Tuning a minibinder against a molybdate transport regulator

The target is the molybdate transport system regulatory protein from Mangrovibacterium, possibly just one domain of it.

Target sequence: MKISSQNQLKGVIVAITEGMVNSEVDIELDNGMFIAAVITNSAVESLGLERDAAAFAFMKASNVMIGIGDFQVSARNVLPGKISAIKDGIVNSQVELDLGGGVKLTSVITKSSVDHLELAVGKEVSAIIKASSVVLGVE

The starting design is a helical minibinder of 66 residues: QEEEFLERLDEDELRFKFKSFEQFLRHFLRSGNGSEEEVRRLYRRYLFFLELLRRLEEREREREEQ

Predicted structure:
Amino acid sequence: MKISSQNQLKGVIVAITEGMVNSEVDIELDNGMFIAAVITNSAVESLGLERDAAAFAFMKASNVMIGIGDFQVSARNVLPGKISAIKDGIVNSQVELDLGGGVKLTSVITKSSVDHLELAVGKEVSAIIKASSVVLGVE
Amino acid sequence: QEEEFLERLDEDELRFKFKSFEQFLRHFLRSGNGSEEEVRRLYRRYLFFLELLRRLEEREREREEQ
């Protein structure tokens, strides 16, 4: 399977919570962390998603926000980790987070955000990802 | 076997994984979807996390006193 997403995380579906139109799918990642996706009920059916099945979670790096310290946000996914790399581009910077267990996540944010938040390799941060921005796939 | 995996984690990884697990568990319990057996298994994992974190806090306090 080849998808252009910068973030591809593998795991096992541990819960599917059906709403009226959408379902929340909770996935335990290979490193023992959890991620939630909110997708339509029809997508759950068409992909054949079920508990205990393997799944992939895909996220655009530009949809990964970075937070520092204690905060409360409406996003379902707040994944703690450490910055392992920062790569400057022309306008934006790619920030790589180490979530442990060999699992890494890439965020793309503005250079001014990197400077304002004083981001540096080794700093403890959290990745913030809306559940509706997570795309699920199966093999 | 899962307990053995958690015991091998360093301090930062343990704290990160606990935060992630706690968020999942709170949401899972609110949903009401889990069987009694599933809930009991998850709660046992939660208690195990707390015990490991308590041991880390005790070691940290002892170092500060020395």

Every structure here is a model, and every verdict on binding is a prediction drawn from the modeled interface, not a measurement.

The binder lays its second helix across several target strands. Its F16 rests on the target's M33, P80, G81, K82 and E124, its F21 on target F34, and its F24 on target V14, D26 and F34. From the third helix, binder E38 and R45 form salt bridges with target R51 and E28. Each design below is made from the best design so far and compared with it.

1. K17E+F21Y is predicted to be very unfavorable for binding. Binder K17 lies against target N31 and hydrogen bonds to its backbone, while binder F21 sits on target F34. The mutations reverse a charge and add a hydroxyl to a nonpolar contact. The variant cannot be placed reliably on the target, and either change could be responsible.

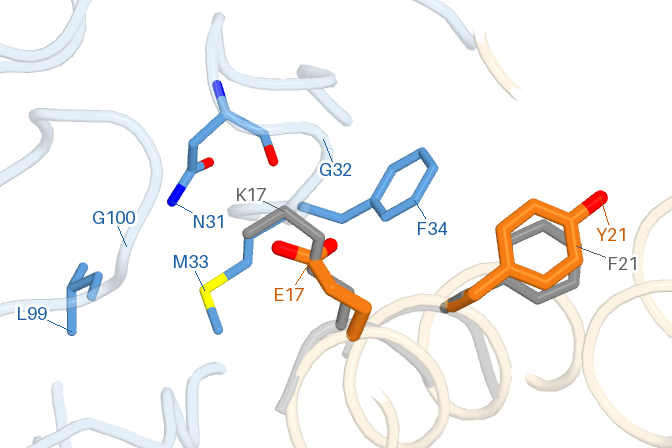
K17E+F21Y laid onto the earlier pose near target N31, M33 and F34, with old side chains gray, new ones orange and target residues blue. In every panel, a dashed line is a polar contact in that particular model; some don't hold up in repeat predictions, and the text doesn't count them.

2. Under S31N+L42W, predicted affinity for the target goes up. Binder S31 only grazes target T17, whereas asparagine settles against it and hydrogen bonds to target T17 and E24. Binder L42 has no consistent contact, but tryptophan reaches target V14 and F34, plausibly covering more nonpolar surface. Binder H27 loses its hydrogen bond to target E24. The credit cannot be divided, and both mutations carry forward.

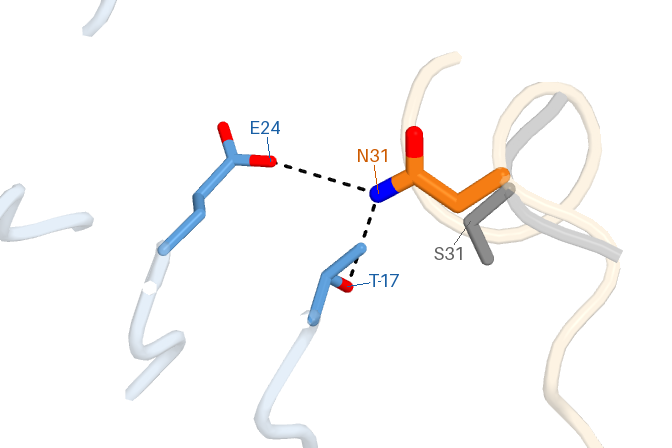
S31N beside target T17 and E24.

3. Carrying E38K+R45L, the binder is expected to attach much less firmly. No trustworthy pose emerges, but both third-helix salt bridges are at stake. Lysine puts a positive charge where binder E38 pairs with target R51, and leucine has no charge to offer target E28.

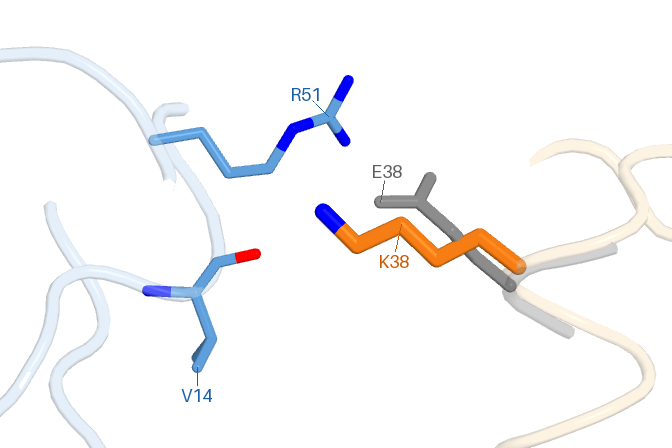
E38K overlaid on the earlier pose, near target V14 and R51.

4. The thing to know about F16Q+N31Y is that it weakens the predicted interaction. The binder's F16 ring spans target P80, G81, K82 and E124, while glutamine keeps only P80. Tyrosine at binder position 31 gives up the hydrogen bonds and just brushes target T17. Binder D12 and E13 also stop nestling against target K82 and G100, and binder R15 loses a salt bridge with target E124. The ring may help seat that end of the helix, though this pair doesn't isolate its effect.

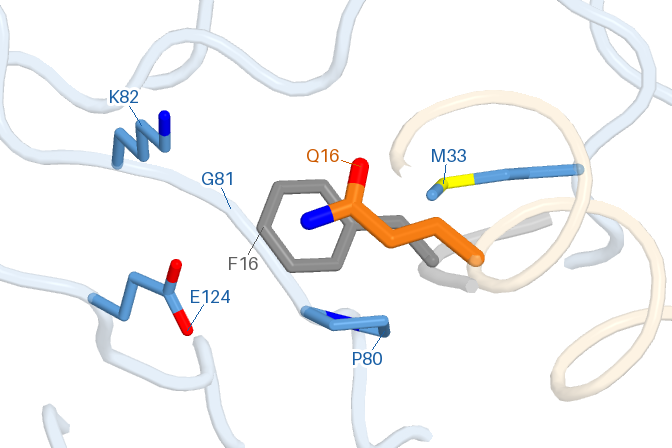
F16Q among target M33, P80, G81, K82 and E124.

5. Provided E13Q+F21Y is present, the binder's modeled hold loosens sharply. Glutamine still touches target G100 but lacks binder E13's hydrogen bond to the backbone of target G101. Tyrosine still meets target F34, and binder N31 loses its hydrogen bond to target T17. These modest changes don't fully explain so large a drop. F21Y also appears in design 1, which makes the hydroxyl a suspect.

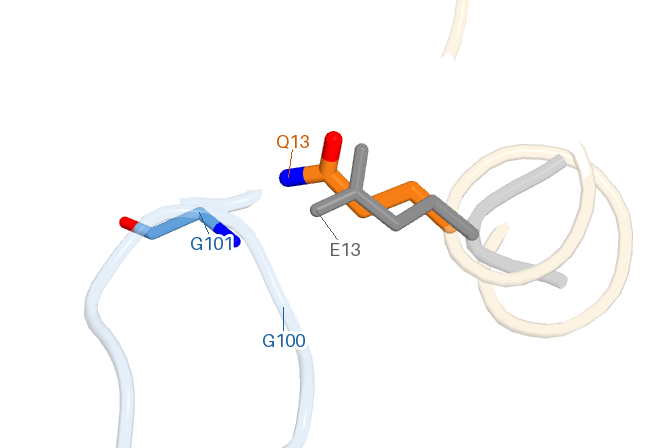
E13Q next to target G100 and G101.

6. Computed for R15K+F24Y: much weaker binding, with no dependable pose. Lysine keeps the charge that binder R15 offers target E124, but has less reach. Tyrosine adds a hydroxyl where binder F24 fits against target V14, D26 and F34. Both changes are conservative, so at least one of these sites seems to need a close fit.

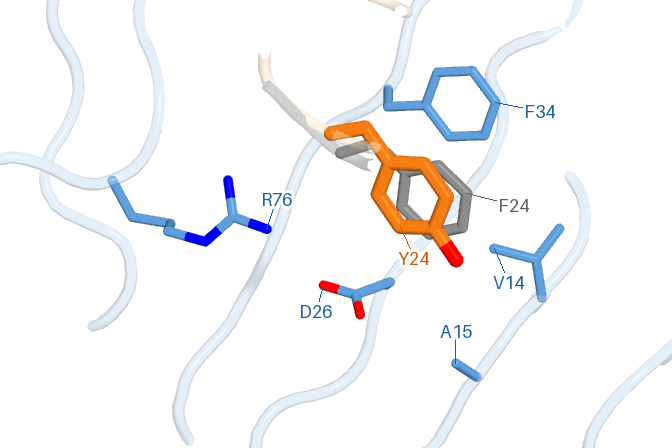
F24Y with target V14, D26 and F34.

7. S20E is predicted to be strongly unfavorable for binding. Binder S20 tucks against target M33 and hydrogen bonds to the backbone of target F34. The variant's position on the target is uncertain, but this mutation acts alone. Glutamate is longer, charged and unable to donate a hydrogen bond, so it probably suits a snug spot beside the backbone poorly.

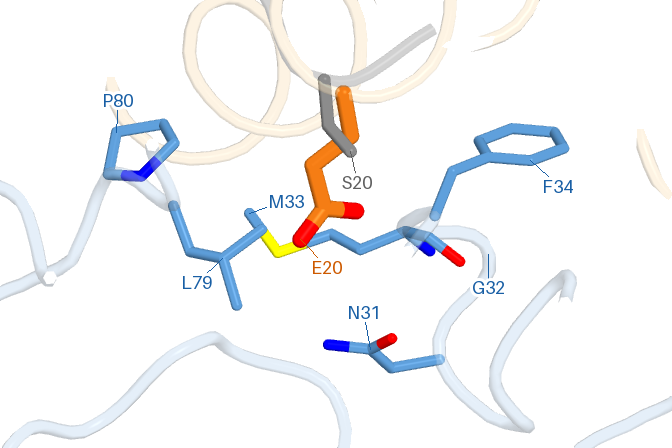
S20E placed on the earlier pose, near target M33, F34, L79 and P80.

8. Under F21H+R45K, predicted affinity falls steeply. Histidine offers target F34 a smaller, more polar ring than binder F21 does. Lysine could still pair with target E28, though without arginine's broad hydrogen-bonding tip. With no reliable pose, neither explanation can be singled out.

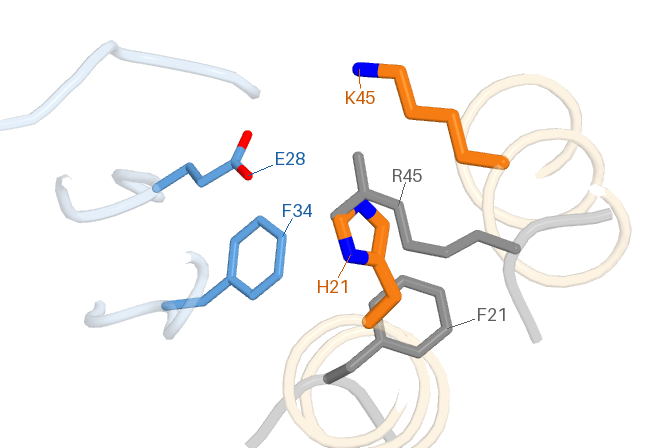
F21H+R45K near target E28 and F34.

9. Carrying F16Y+F24M, the binder is expected to attach far less firmly, and it finds no convincing placement. One mutation adds a hydroxyl to the ring lying over target P80 to K82. The other swaps the ring on target V14 and F34 for a flexible chain. Keeping one site aromatic and the other hydrophobic appears not to be enough.

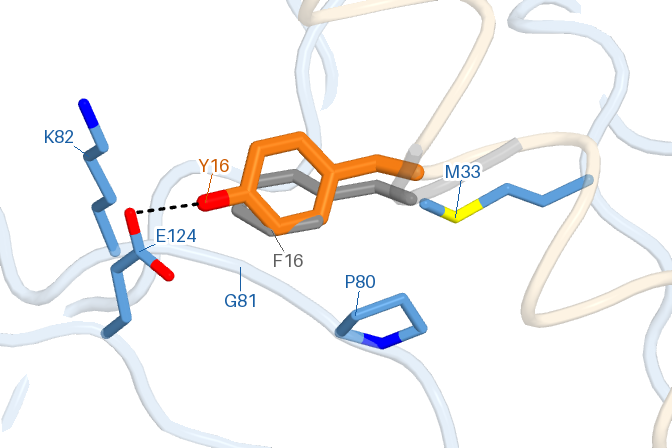
F16Y beside target M33, P80, G81, K82 and E124.

10. R15M+E38R greatly weakens the predicted interaction. Methionine cannot replace binder R15's salt bridge with target E124, and arginine at binder position 38 would face target R51 with a like charge. The pose is unresolved, so repulsion is only an inference, although it also fits design 3.

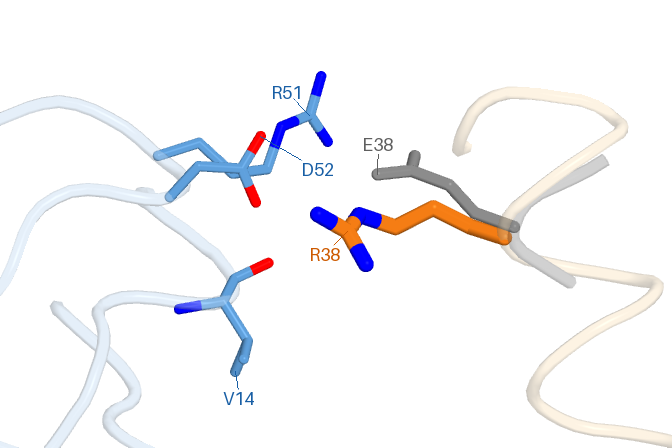
E38R superimposed on the earlier pose, near target V14, R51 and D52.

11. With R45E present, the binder's modeled hold loosens greatly. The salt bridge from binder R45 to target E28 disappears, and the glutamate makes no lasting contact. Binder H27 regains its hydrogen bond to target E24, which doesn't make up the loss. As a lone mutation, this is the clearest evidence that an acid is a poor partner here, probably because it both removes an attraction and faces another acid.

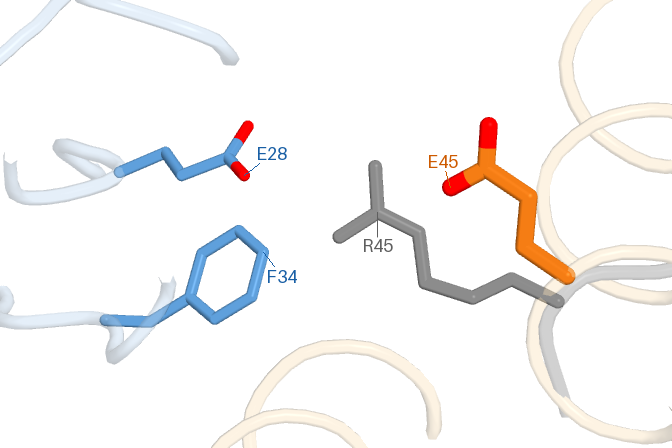
R45E near target E28 and F34.

12. Computed for K17V: tighter binding. Binder K17 by now lies along target N31, G32 and M33, and valine keeps the contacts with G32 and M33. A compact nonpolar side chain may suit that surface better than a long charged one, which would also fit the glutamate in design 1. Elsewhere, binder H27 recovers its hydrogen bond to target E24, while binder N31 loses its own and eases away from target T17. K17V joins the best design so far.

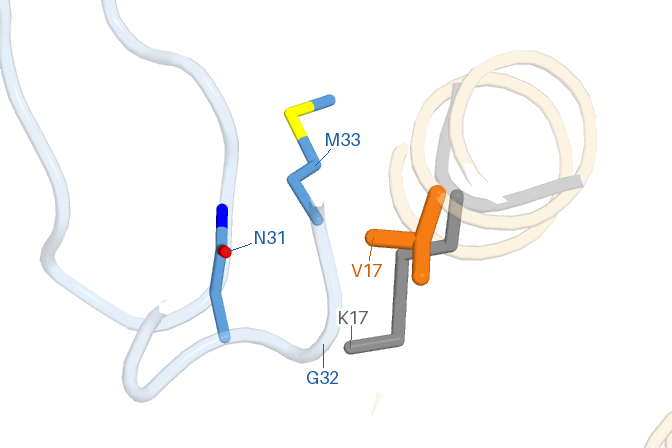
K17V against target N31, G32 and M33.

13. F16L+F21V is predicted to be highly unfavorable for binding, and the model cannot settle on a pose. Both replacements are hydrophobic, but smaller than the binder rings that cover target P80 to K82 and target F34. That suggests size and flat shape matter at one or both sites.

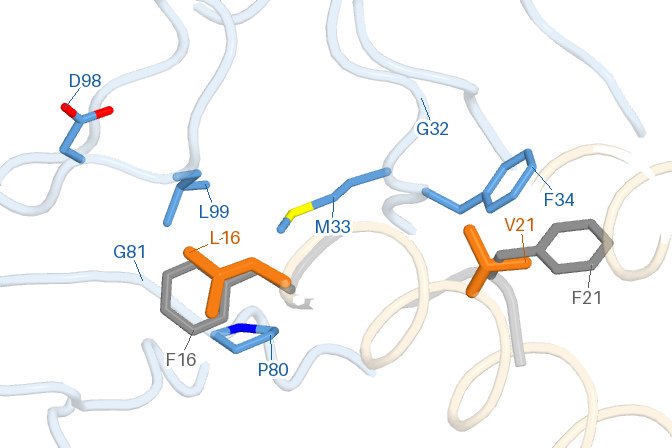
F16L+F21V with target M33, F34, P80 and G81.

14. Under K19R, predicted affinity goes down. Lysine and arginine at this binder position both rest on target P80, and the charge is the same. The contacts don't explain the loss.

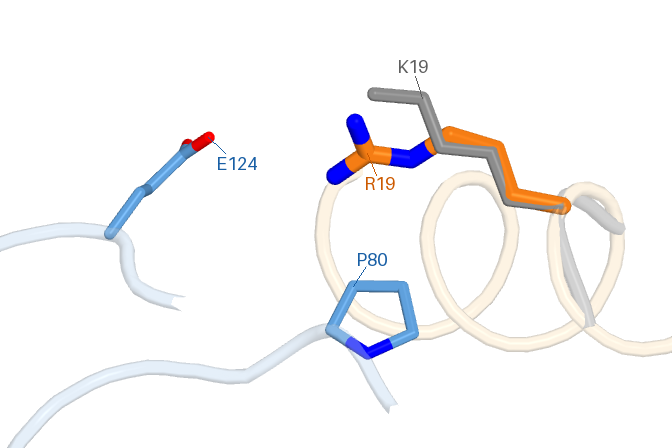
K19R near target P80 and E124.

15. Carrying H27N+N31Q, the binder is expected to attach much less firmly, with no well-defined pose. Binder H27 hydrogen bonds to target E24 and R76 and leans on R76, a role that asparagine, lacking a ring, may not fill. Binder N31 now only skims target T17 and E24, so position 27 seems to have more to lose.

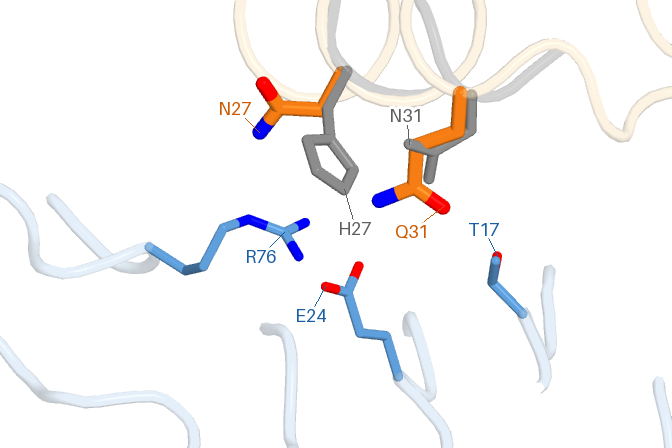
H27N+N31Q laid over the earlier pose, near target T17, E24 and R76.

16. F5L+F21D severely weakens the predicted interaction. Binder F5, on the first helix, lies against target N31 and G32, and leucine would offer them less surface. Aspartate replaces the ring on target F34 with a small charged group. That looks the harsher change, but the pose is unreliable and the two aren't separated.

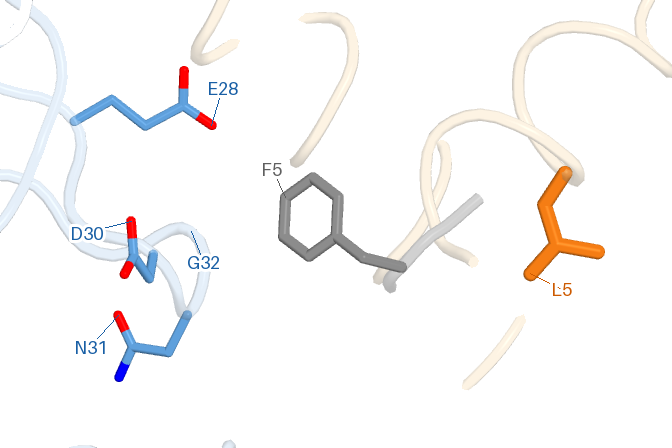
F5L set on the earlier pose, near target E28, D30, N31 and G32.

17. Provided F24L+N33H is present, the binder's modeled hold slackens drastically, and its placement is unclear. Leucine likely covers less of target V14, D26 and F34 than binder F24 does. Histidine may also disturb the hydrogen bond from the binder's loop residue N33 to target T17.

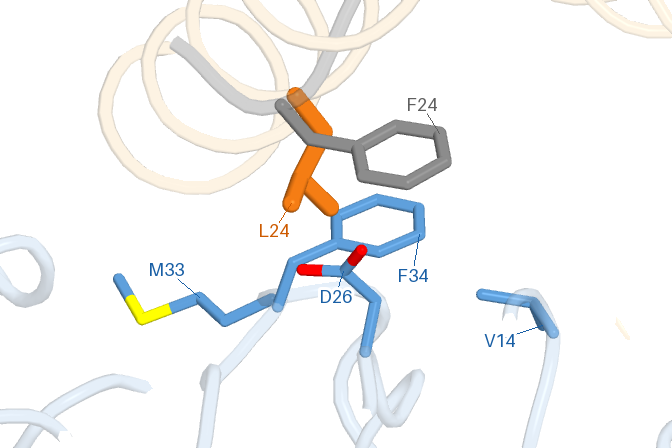
F24L mapped onto the earlier pose, with target V14, D26, M33 and F34.

18. Computed for S20N+N31Q: tighter binding. Asparagine at binder position 20 keeps serine's contact with target M33 and its hydrogen bond to the F34 backbone, and adds one to the backbone of target V78. A neutral amide can both donate and accept, which may be why it fits where glutamate does not. Binder K19 also gains a salt bridge with target D70. Binder Q31 stays as marginal as N31, so the contacts point to S20N, though it is never tried alone. Both mutations are kept.

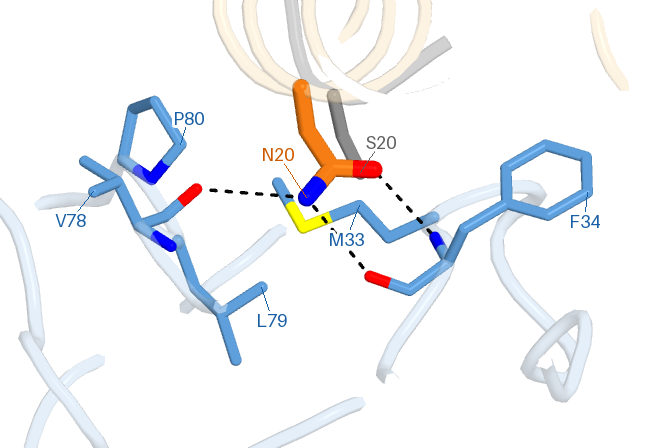
S20N among target M33, F34, V78, L79 and P80.

Design 18 is the best overall. It differs from the start by K17V+S20N+S31Q+L42W, has a confidently modeled interface, and is predicted to bind far better.

Final sequence: QEEEFLERLDEDELRFVFKNFEQFLRHFLRQGNGSEEEVRRWYRRYLFFLELLRRLEEREREREEQ

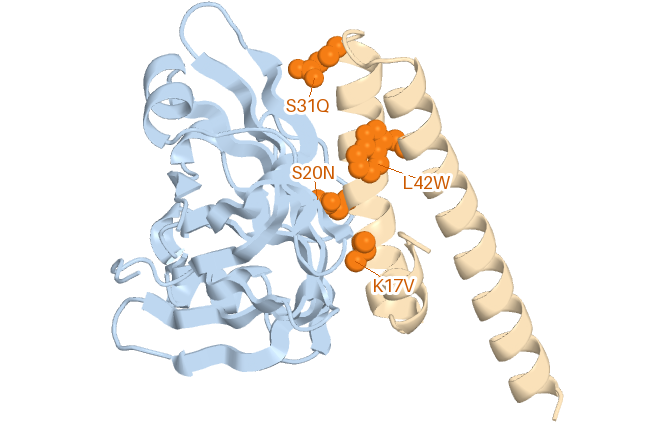
The final complex, with the target pale blue, the binder pale orange and side chains that differ from the start as orange spheres.

So what does this target want? The predictions favor an aromatic core: binder F16 over target P80 to K82, binder F21 on target F34, and binder F24 and W42 on target V14 and F34. Every design that replaces one of those phenylalanines fares worse, even with tyrosine, though always alongside another mutation. Beside the core, they favor a compact hydrophobe at binder position 17 and a short, neutral hydrogen bonder at 20 that can reach the target's backbone.

Around the edge, they favor matched polar partners: binder R45 for target E28, binder E38 for target R51, binder R15 for target E124, and binder H27 for target E24 and R76. The evidence is most direct for R45. Binder position 31 carries little of the final interface. The changes to avoid are an acid at binder position 20 or 45, arginine at 19, and probably a positive charge at 38 or any shrinking or added polarity of the core rings.